The target is a bacterial protein containing a nucleotidyltransferase domain.

Target sequence: MSDQLQTTPENQPDYSSYIAGWKRRQQREKAEIEKRRSQARQIAMQATEILKQHGATKVILFGSVLDHTFKLDSDLDLAVEMPSAAWWEWYLKLGEVLQFPIDLVNLGKIKQGFREIILEFGEVIYEDEKWFSGIANAH

Starting design, a 63-residue minibinder: MTIEELRRLYEEAAESQDAEDFWRLYREYLEFEGLEDPDADEDDPAVRRELRRFLRRFRDGEF

Modelled complex:
């Protein structure tokens, strides 16, 4: 049924405009998070090249970067198999050099339960094809 | 526990390069400050972030 001479009073709130604005803001925030996730993945590949040069044999991406909990202030979580001295050298320095907050976890030096979670749910981004002991690759 | 003892533990942890020694140092520091959280665990990303912040302060000479 039409309102013949006037459809609605001029001053009635238009809640559809508020809902549209809220949706645009939510989409923008989601886009910013996905942009940061892409940046974090690029940083992870750059980090992997550094870590390989320092003896890493496996690099695993884990944590919030892989799921919906990733935020604009989240760390990039990386787990590695690498010599302890090299791990310690890069533990704080890697994020400073790459200008991104990086958490570098040494797989051989964490509790078994945490290691199992990383190995089950993590995304392996680098693994040396034929390592099993230091003897095979020592020379 | 004194600041000198914390420095000694840090030097020992840096020499061993064992994550467990860095966690022990961090727990000793929190106990010294009266801030120990018995529920804190290395599988919590916020706890790992605080450890990195703490170790950075040691590296930078704040202790």

The site on the target includes a largely hydrophobic helical face (Trp87, Trp88, Tyr91, Leu92) ending at Glu96, an acidic patch (Asp73, Asp75, Asp77, Asp103), and a loop (Lys109, Ile110, Lys111) leading toward Phe114. All structures and binding outcomes here are computer predictions, not measurements.

## Variant 1: Arg48

In the binder's third helix, Arg48 forms salt bridges with target Asp77 and Asp103 and rests against Phe114. What follows from mutating arginine 48 to phenylalanine?

Result: Predicted affinity is far lower, and no reliable binding pose emerges. An aromatic ring probably cannot replace a positive charge beside the aspartates.

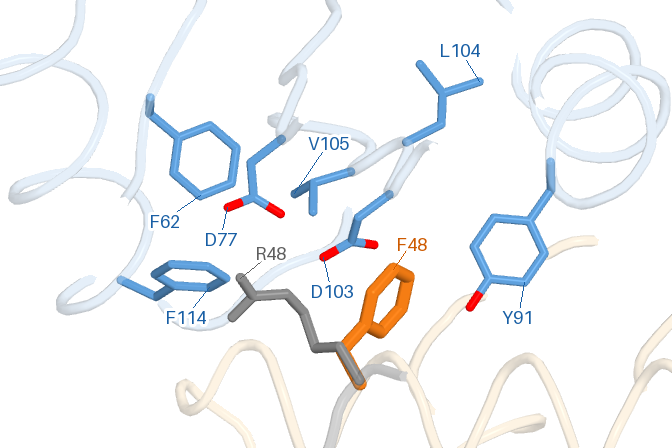
Arginine 48 (gray) to phenylalanine (orange), overlaid on the earlier pose, with target residues including Asp77, Asp103 and Phe114 in blue. In every panel, a dashed line is a polar contact in that particular model; the description keeps to bonds found in a majority of the models.

## Variant 2: Glu36

Binder Glu36 lies in a loop and makes no lasting target contact. Does changing glutamate 36 to aspartate matter?

Result: Predicted affinity is about the same, and the mutation is not kept. Binder Tyr10 now meets target Trp88, but Asp36 stays off the interface, which likely explains the indifference.

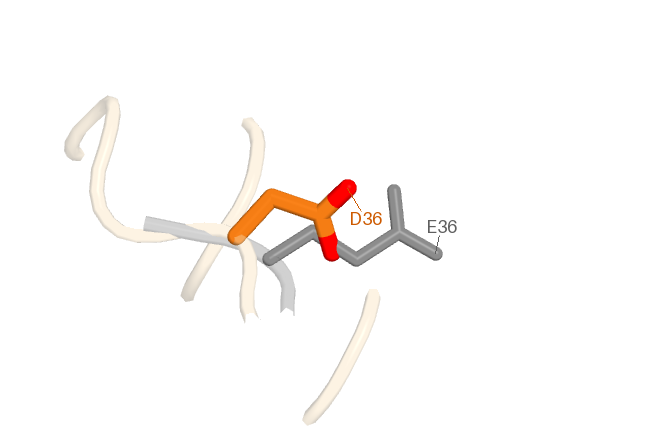
Glutamate 36 to aspartate, with no target residue near enough to draw.

## Variant 3: Arg49

Arg49, in the binder's third helix, pairs with target Asp75 and hydrogen-bonds to the Asp73 backbone. How does arginine 49 to glutamate fare?

Result: The variant has lower predicted affinity. Glu49 puts negative charge near Asp75, suggesting repulsion. Binder Asp41 also loses its salt bridge to target Lys111, and binder Arg52 its hydrogen bond to the target's Ile102 backbone.

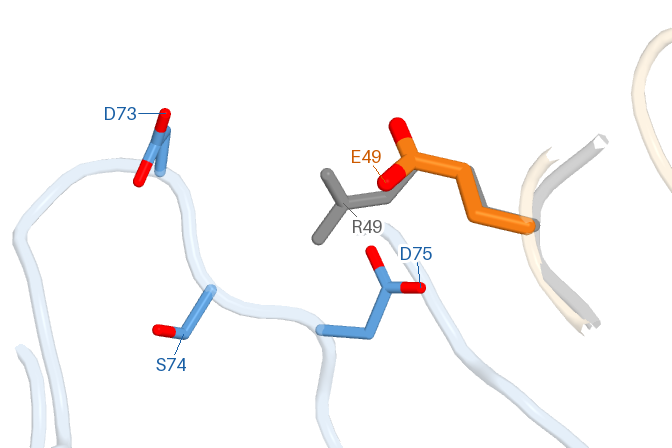
Arginine 49 to glutamate, beside target Asp73, Ser74 and Asp75.

## Variant 4: Arg59

Further along that helix, binder Arg59 lies against target Leu92 and forms a salt bridge with Glu96. What does arginine 59 to phenylalanine do?

Result: It leaves predicted affinity much lower, with no dependable pose. Phenylalanine could in principle suit Leu92, so losing the charge pair is the likelier cause.

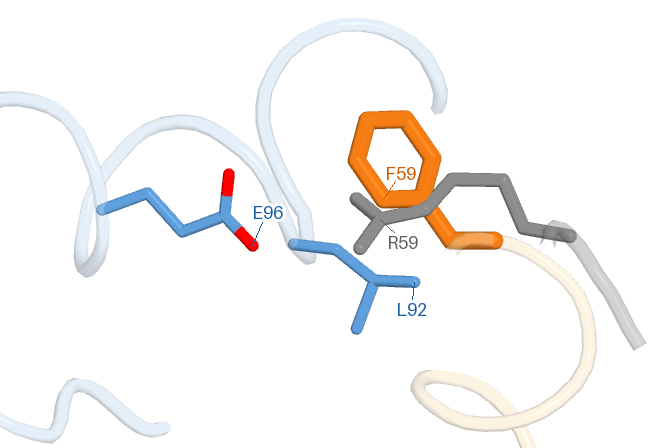
Arginine 59 to phenylalanine, with target Leu92 and Glu96.

## Variant 5: Arg48

Methionine is long and flexible but uncharged. What happens with arginine 48 to methionine, where the binder meets target Asp77, Asp103 and Phe114?

Result: Predicted affinity is far lower, and the binder cannot be placed with confidence. Flexibility apparently does not compensate for the missing charge.

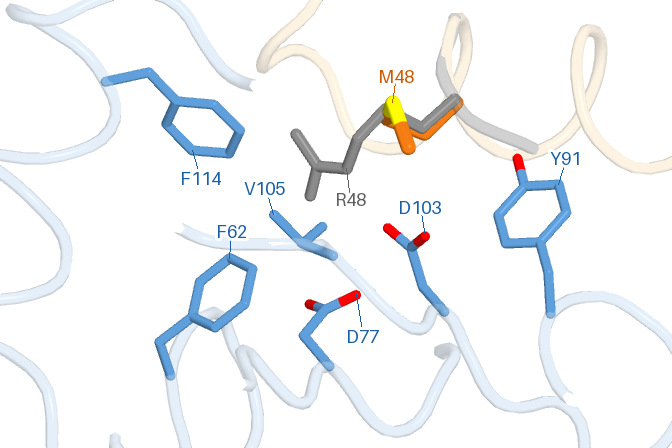
Arginine 48 to methionine, overlaid on the earlier pose near target Asp77, Asp103 and Phe114.

## Variant 6: Ala14

Ala14, in the binder's first helix, only grazes target Trp88. What comes of alanine 14 to serine?

Result: Predicted affinity is higher, making this the best design so far, and Ser14 is carried forward. Serine adds a hydroxyl but still only grazes Trp88, so the contacts do not explain the gain.

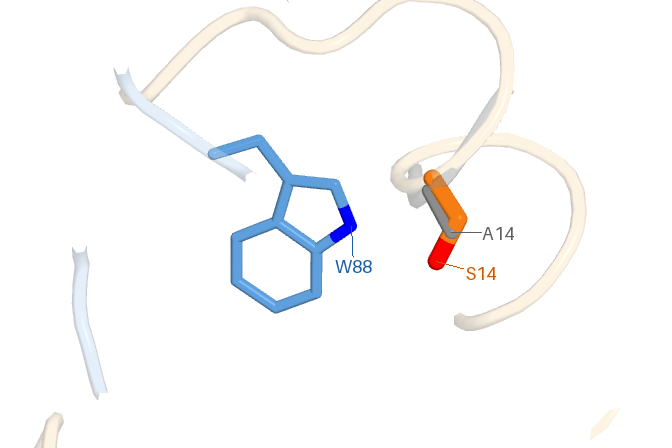
Alanine 14 to serine, beside target Trp88.

## Variant 7: Arg48

In the Ser14 design, binder Arg48 touches target Phe62 as well as Asp77, Asp103 and Phe114. How does arginine 48 to phenylalanine fare in this background?

Result: Once more, predicted affinity is far lower and the pose is uncertain. Ser14 does not seem to ease the dependence on these salt bridges.

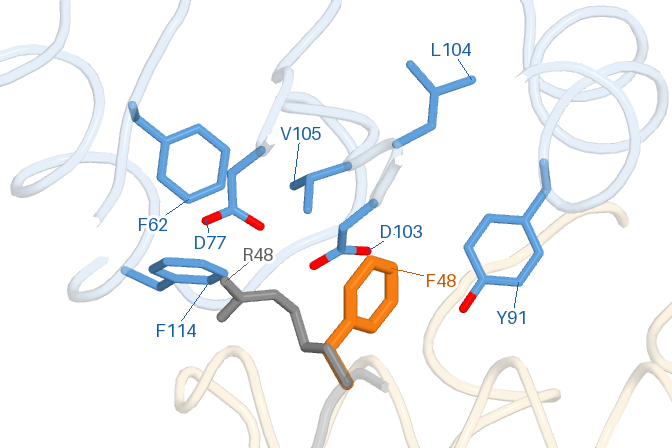
Arginine 48 to phenylalanine, overlaid on the earlier pose near target Phe62, Asp77, Asp103 and Phe114.

## Variant 8: Arg48

Lysine retains the positive charge that binder Arg48 presents to target Asp77 and Asp103. What is the effect of arginine 48 to lysine?

Result: Even so, predicted affinity is much lower, without a trustworthy pose. Charge alone appears insufficient. Arginine's longer reach and flat guanidinium group may let it span the aspartates while lying against the aromatic rings.

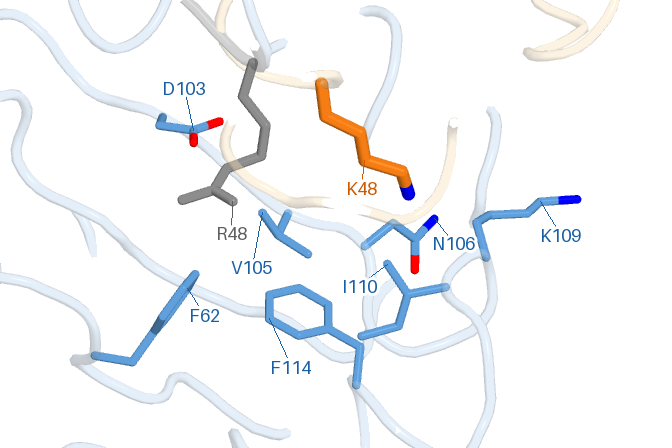
Arginine 48 to lysine, with target Phe62, Asp103 and Phe114.

## Variant 9: Arg48

Tyrosine offers a ring and a hydrogen-bonding hydroxyl. How does arginine 48 to tyrosine suit the same target aspartates and phenylalanines?

Result: Far lower predicted affinity follows, and no convincing complex forms. A neutral hydroxyl is probably a poor substitute for guanidinium in this acidic patch.

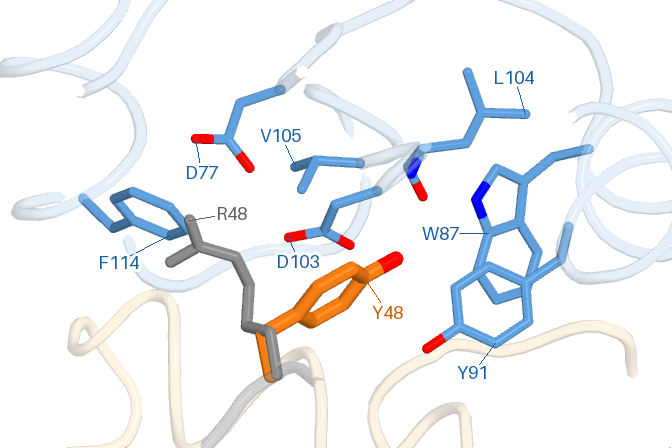
Arginine 48 to tyrosine, overlaid on the earlier pose near target Asp77, Tyr91, Asp103 and Phe114.

## Variant 10: Leu51

Leu51, in the binder's third helix, makes only glancing contact with target Tyr91. What does leucine 51 to methionine change?

Result: Predicted affinity is lower. Met51 still just brushes Tyr91, and binder Gln17 gains a hydrogen bond to the target's Ala85 backbone. However, binder Ala19, Arg48 and Arg49 lose contacts with target Trp87, Phe62 and Asp73, respectively. Leucine may help seat the binder indirectly.

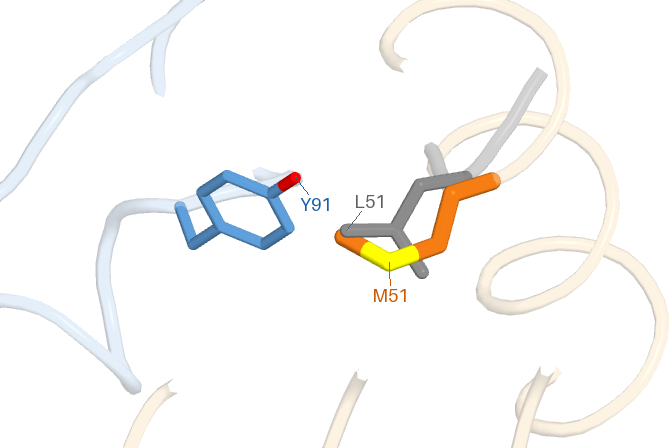
Leucine 51 to methionine, beside target Tyr91.

## Variant 11: Arg48

Isoleucine is branched and hydrophobic. What happens with arginine 48 to isoleucine, at the binder's contact with target Phe62, Asp77, Asp103 and Phe114?

Result: This variant's predicted affinity is far lower, and its placement is unreliable. Isoleucine presumably lacks both the reach and the charge needed here.

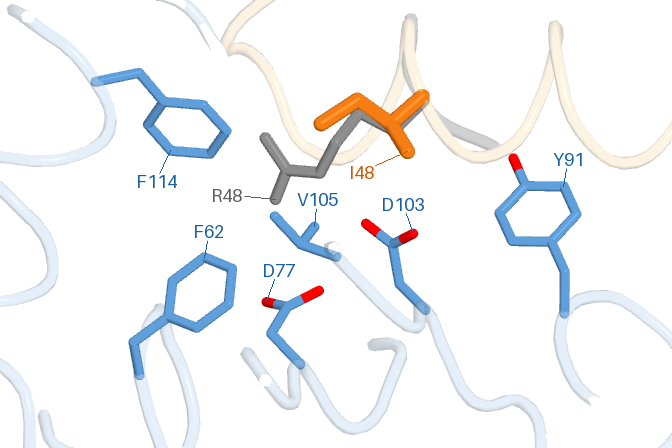
Arginine 48 to isoleucine, overlaid on the earlier pose near target Phe62, Asp77, Asp103 and Phe114.

## Variant 12: Glu20

Glu20, in the binder's second helix, scarcely reaches target Lys109. What follows from glutamate 20 to tyrosine?

Result: Predicted affinity is essentially unchanged, so Glu20 stays. Tyr20 rests against target Lys109 and Ile110 and hydrogen-bonds to the Ile110 backbone, while binder Arg56 meets target Leu92. Binder Arg49 loses its hydrogen bond to target Asp73, possibly offsetting these gains.

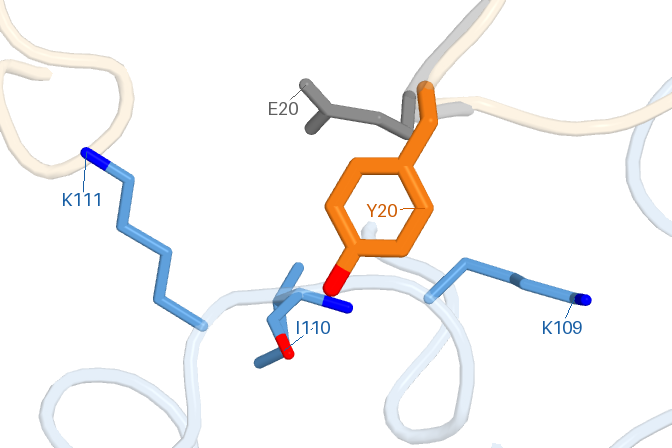
Glutamate 20 to tyrosine, with target Lys109, Ile110 and Lys111.

## Variant 13: Arg56

Arg56, in the binder's third helix, forms a salt bridge with target Glu96. How does arginine 56 to lysine compare?

Result: Predicted affinity holds about level, and the mutation is not adopted. Lys56 keeps the salt bridge, and both it and binder Leu55 now touch target Leu92. Either positive side chain seems adequate here.

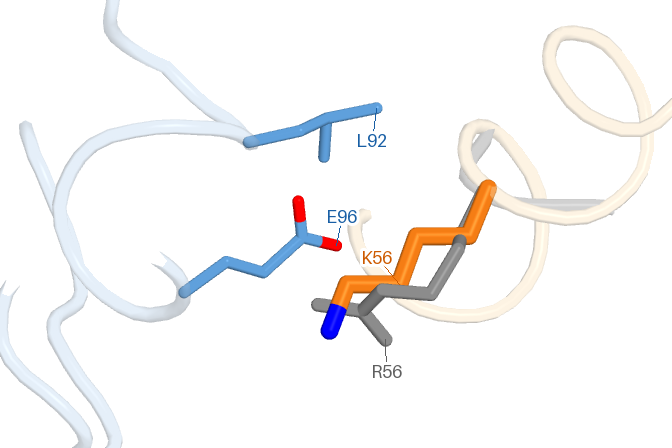
Arginine 56 to lysine, with target Leu92 and Glu96.

## Variant 14: Gln17

Gln17, in the loop after the binder's first helix, lies against target Ser84, Ala85 and Trp88. What does glutamine 17 to alanine do?

Result: Predicted affinity is higher, and Ala17 joins Ser14 in the best design so far. Ala17 gives up Ala85 but keeps Ser84 and Trp88, and binder Ser14 now settles against Trp88. The smaller side chain may allow a closer fit around that tryptophan.

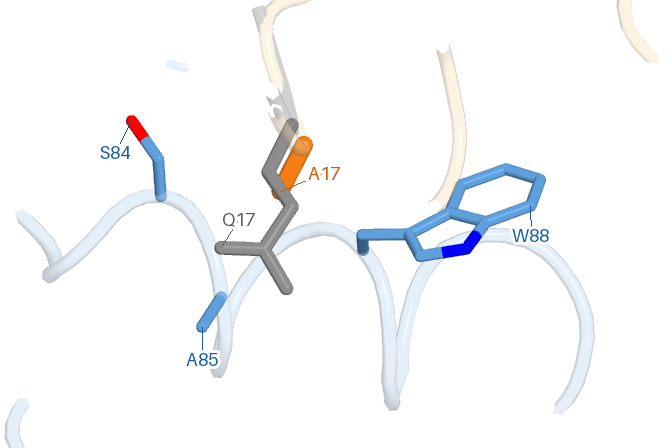
Glutamine 17 to alanine, with target Ser84, Ala85 and Trp88.

## Variant 15: Ala17

Binder Ala17 now contacts target Ser84 and Trp88. What comes of alanine 17 to methionine?

Result: The change gives much lower predicted affinity. Met17 adds contact with target Ala85, but binder Asp18 no longer packs against target Lys109. Both glutamine and methionine trail alanine, suggesting that a long side chain crowds this loop.

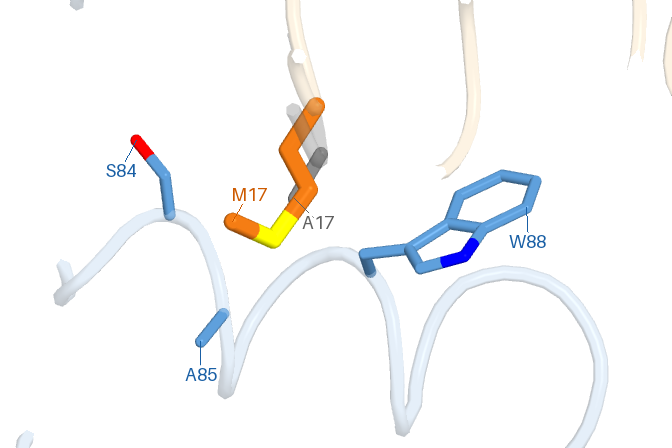
Alanine 17 to methionine, with target Ser84, Ala85 and Trp88.

## Variant 16: Ala19

Ala19 begins the binder's second helix and touches target Trp87. What is the effect of alanine 19 to proline?

Result: There is little change in predicted affinity, and Ala19 remains. Pro19 contacts target Trp87 and Lys109, while binder Asp18 loses its packing and salt bridge with Lys109. Proline is often tolerated at the start of a helix, and the exchanged contacts may balance.

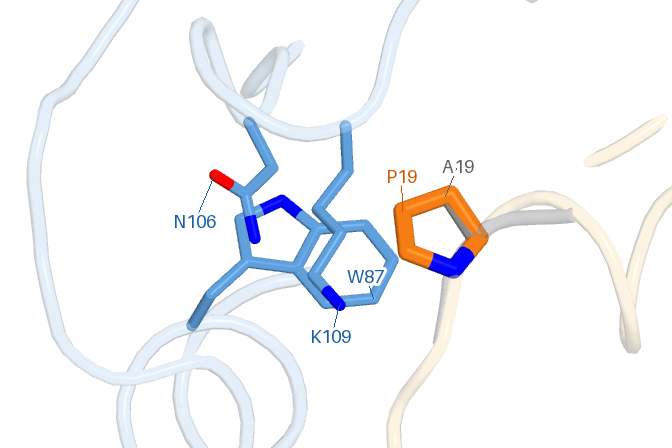
Alanine 19 to proline, with target Trp87, Asn106 and Lys109.

## What the predictions favor

The best design overall combines alanine 14 to serine with glutamine 17 to alanine. Its predicted affinity is far higher than the starting design's, and its interface is modelled with confidence.

Final sequence: MTIEELRRLYEEASESADAEDFWRLYREYLEFEGLEDPDADEDDPAVRRELRRFLRRFRDGEF

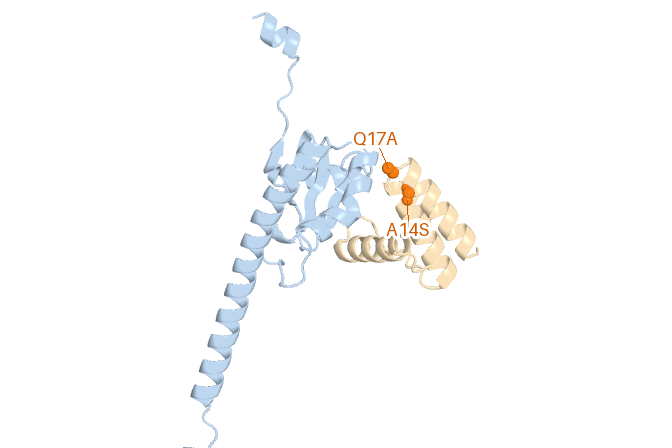
The final complex, with the target pale blue, the binder pale orange and the mutated side chains, Ser14 and Ala17, as orange spheres.

The predictions favor a positively charged third helix facing the target's acidic residues. Binder position 48 needs arginine against target Asp77 and Asp103, as no replacement tried, even lysine, comes close. Binder Arg49 and Arg59 are worth keeping opposite target Asp75 and Glu96, while position 56 accepts arginine or lysine. Binder Arg52 pairs with target Asp75 and Asp103, though it is never varied.

Around target Trp88, the predictions favor small residues: serine at binder position 14 and alanine at 17. Binder Tyr10, Phe22 and Leu55 also cover this tryptophan, and the binder's acidic loop at 41 to 43 meets target Lys111 and Phe114, but these positions are untested. Extra contacts alone do not ensure higher predicted affinity. In the binder, avoid replacing Arg48, negative charge at 49, phenylalanine at 59, methionine at 51 and long side chains at 17.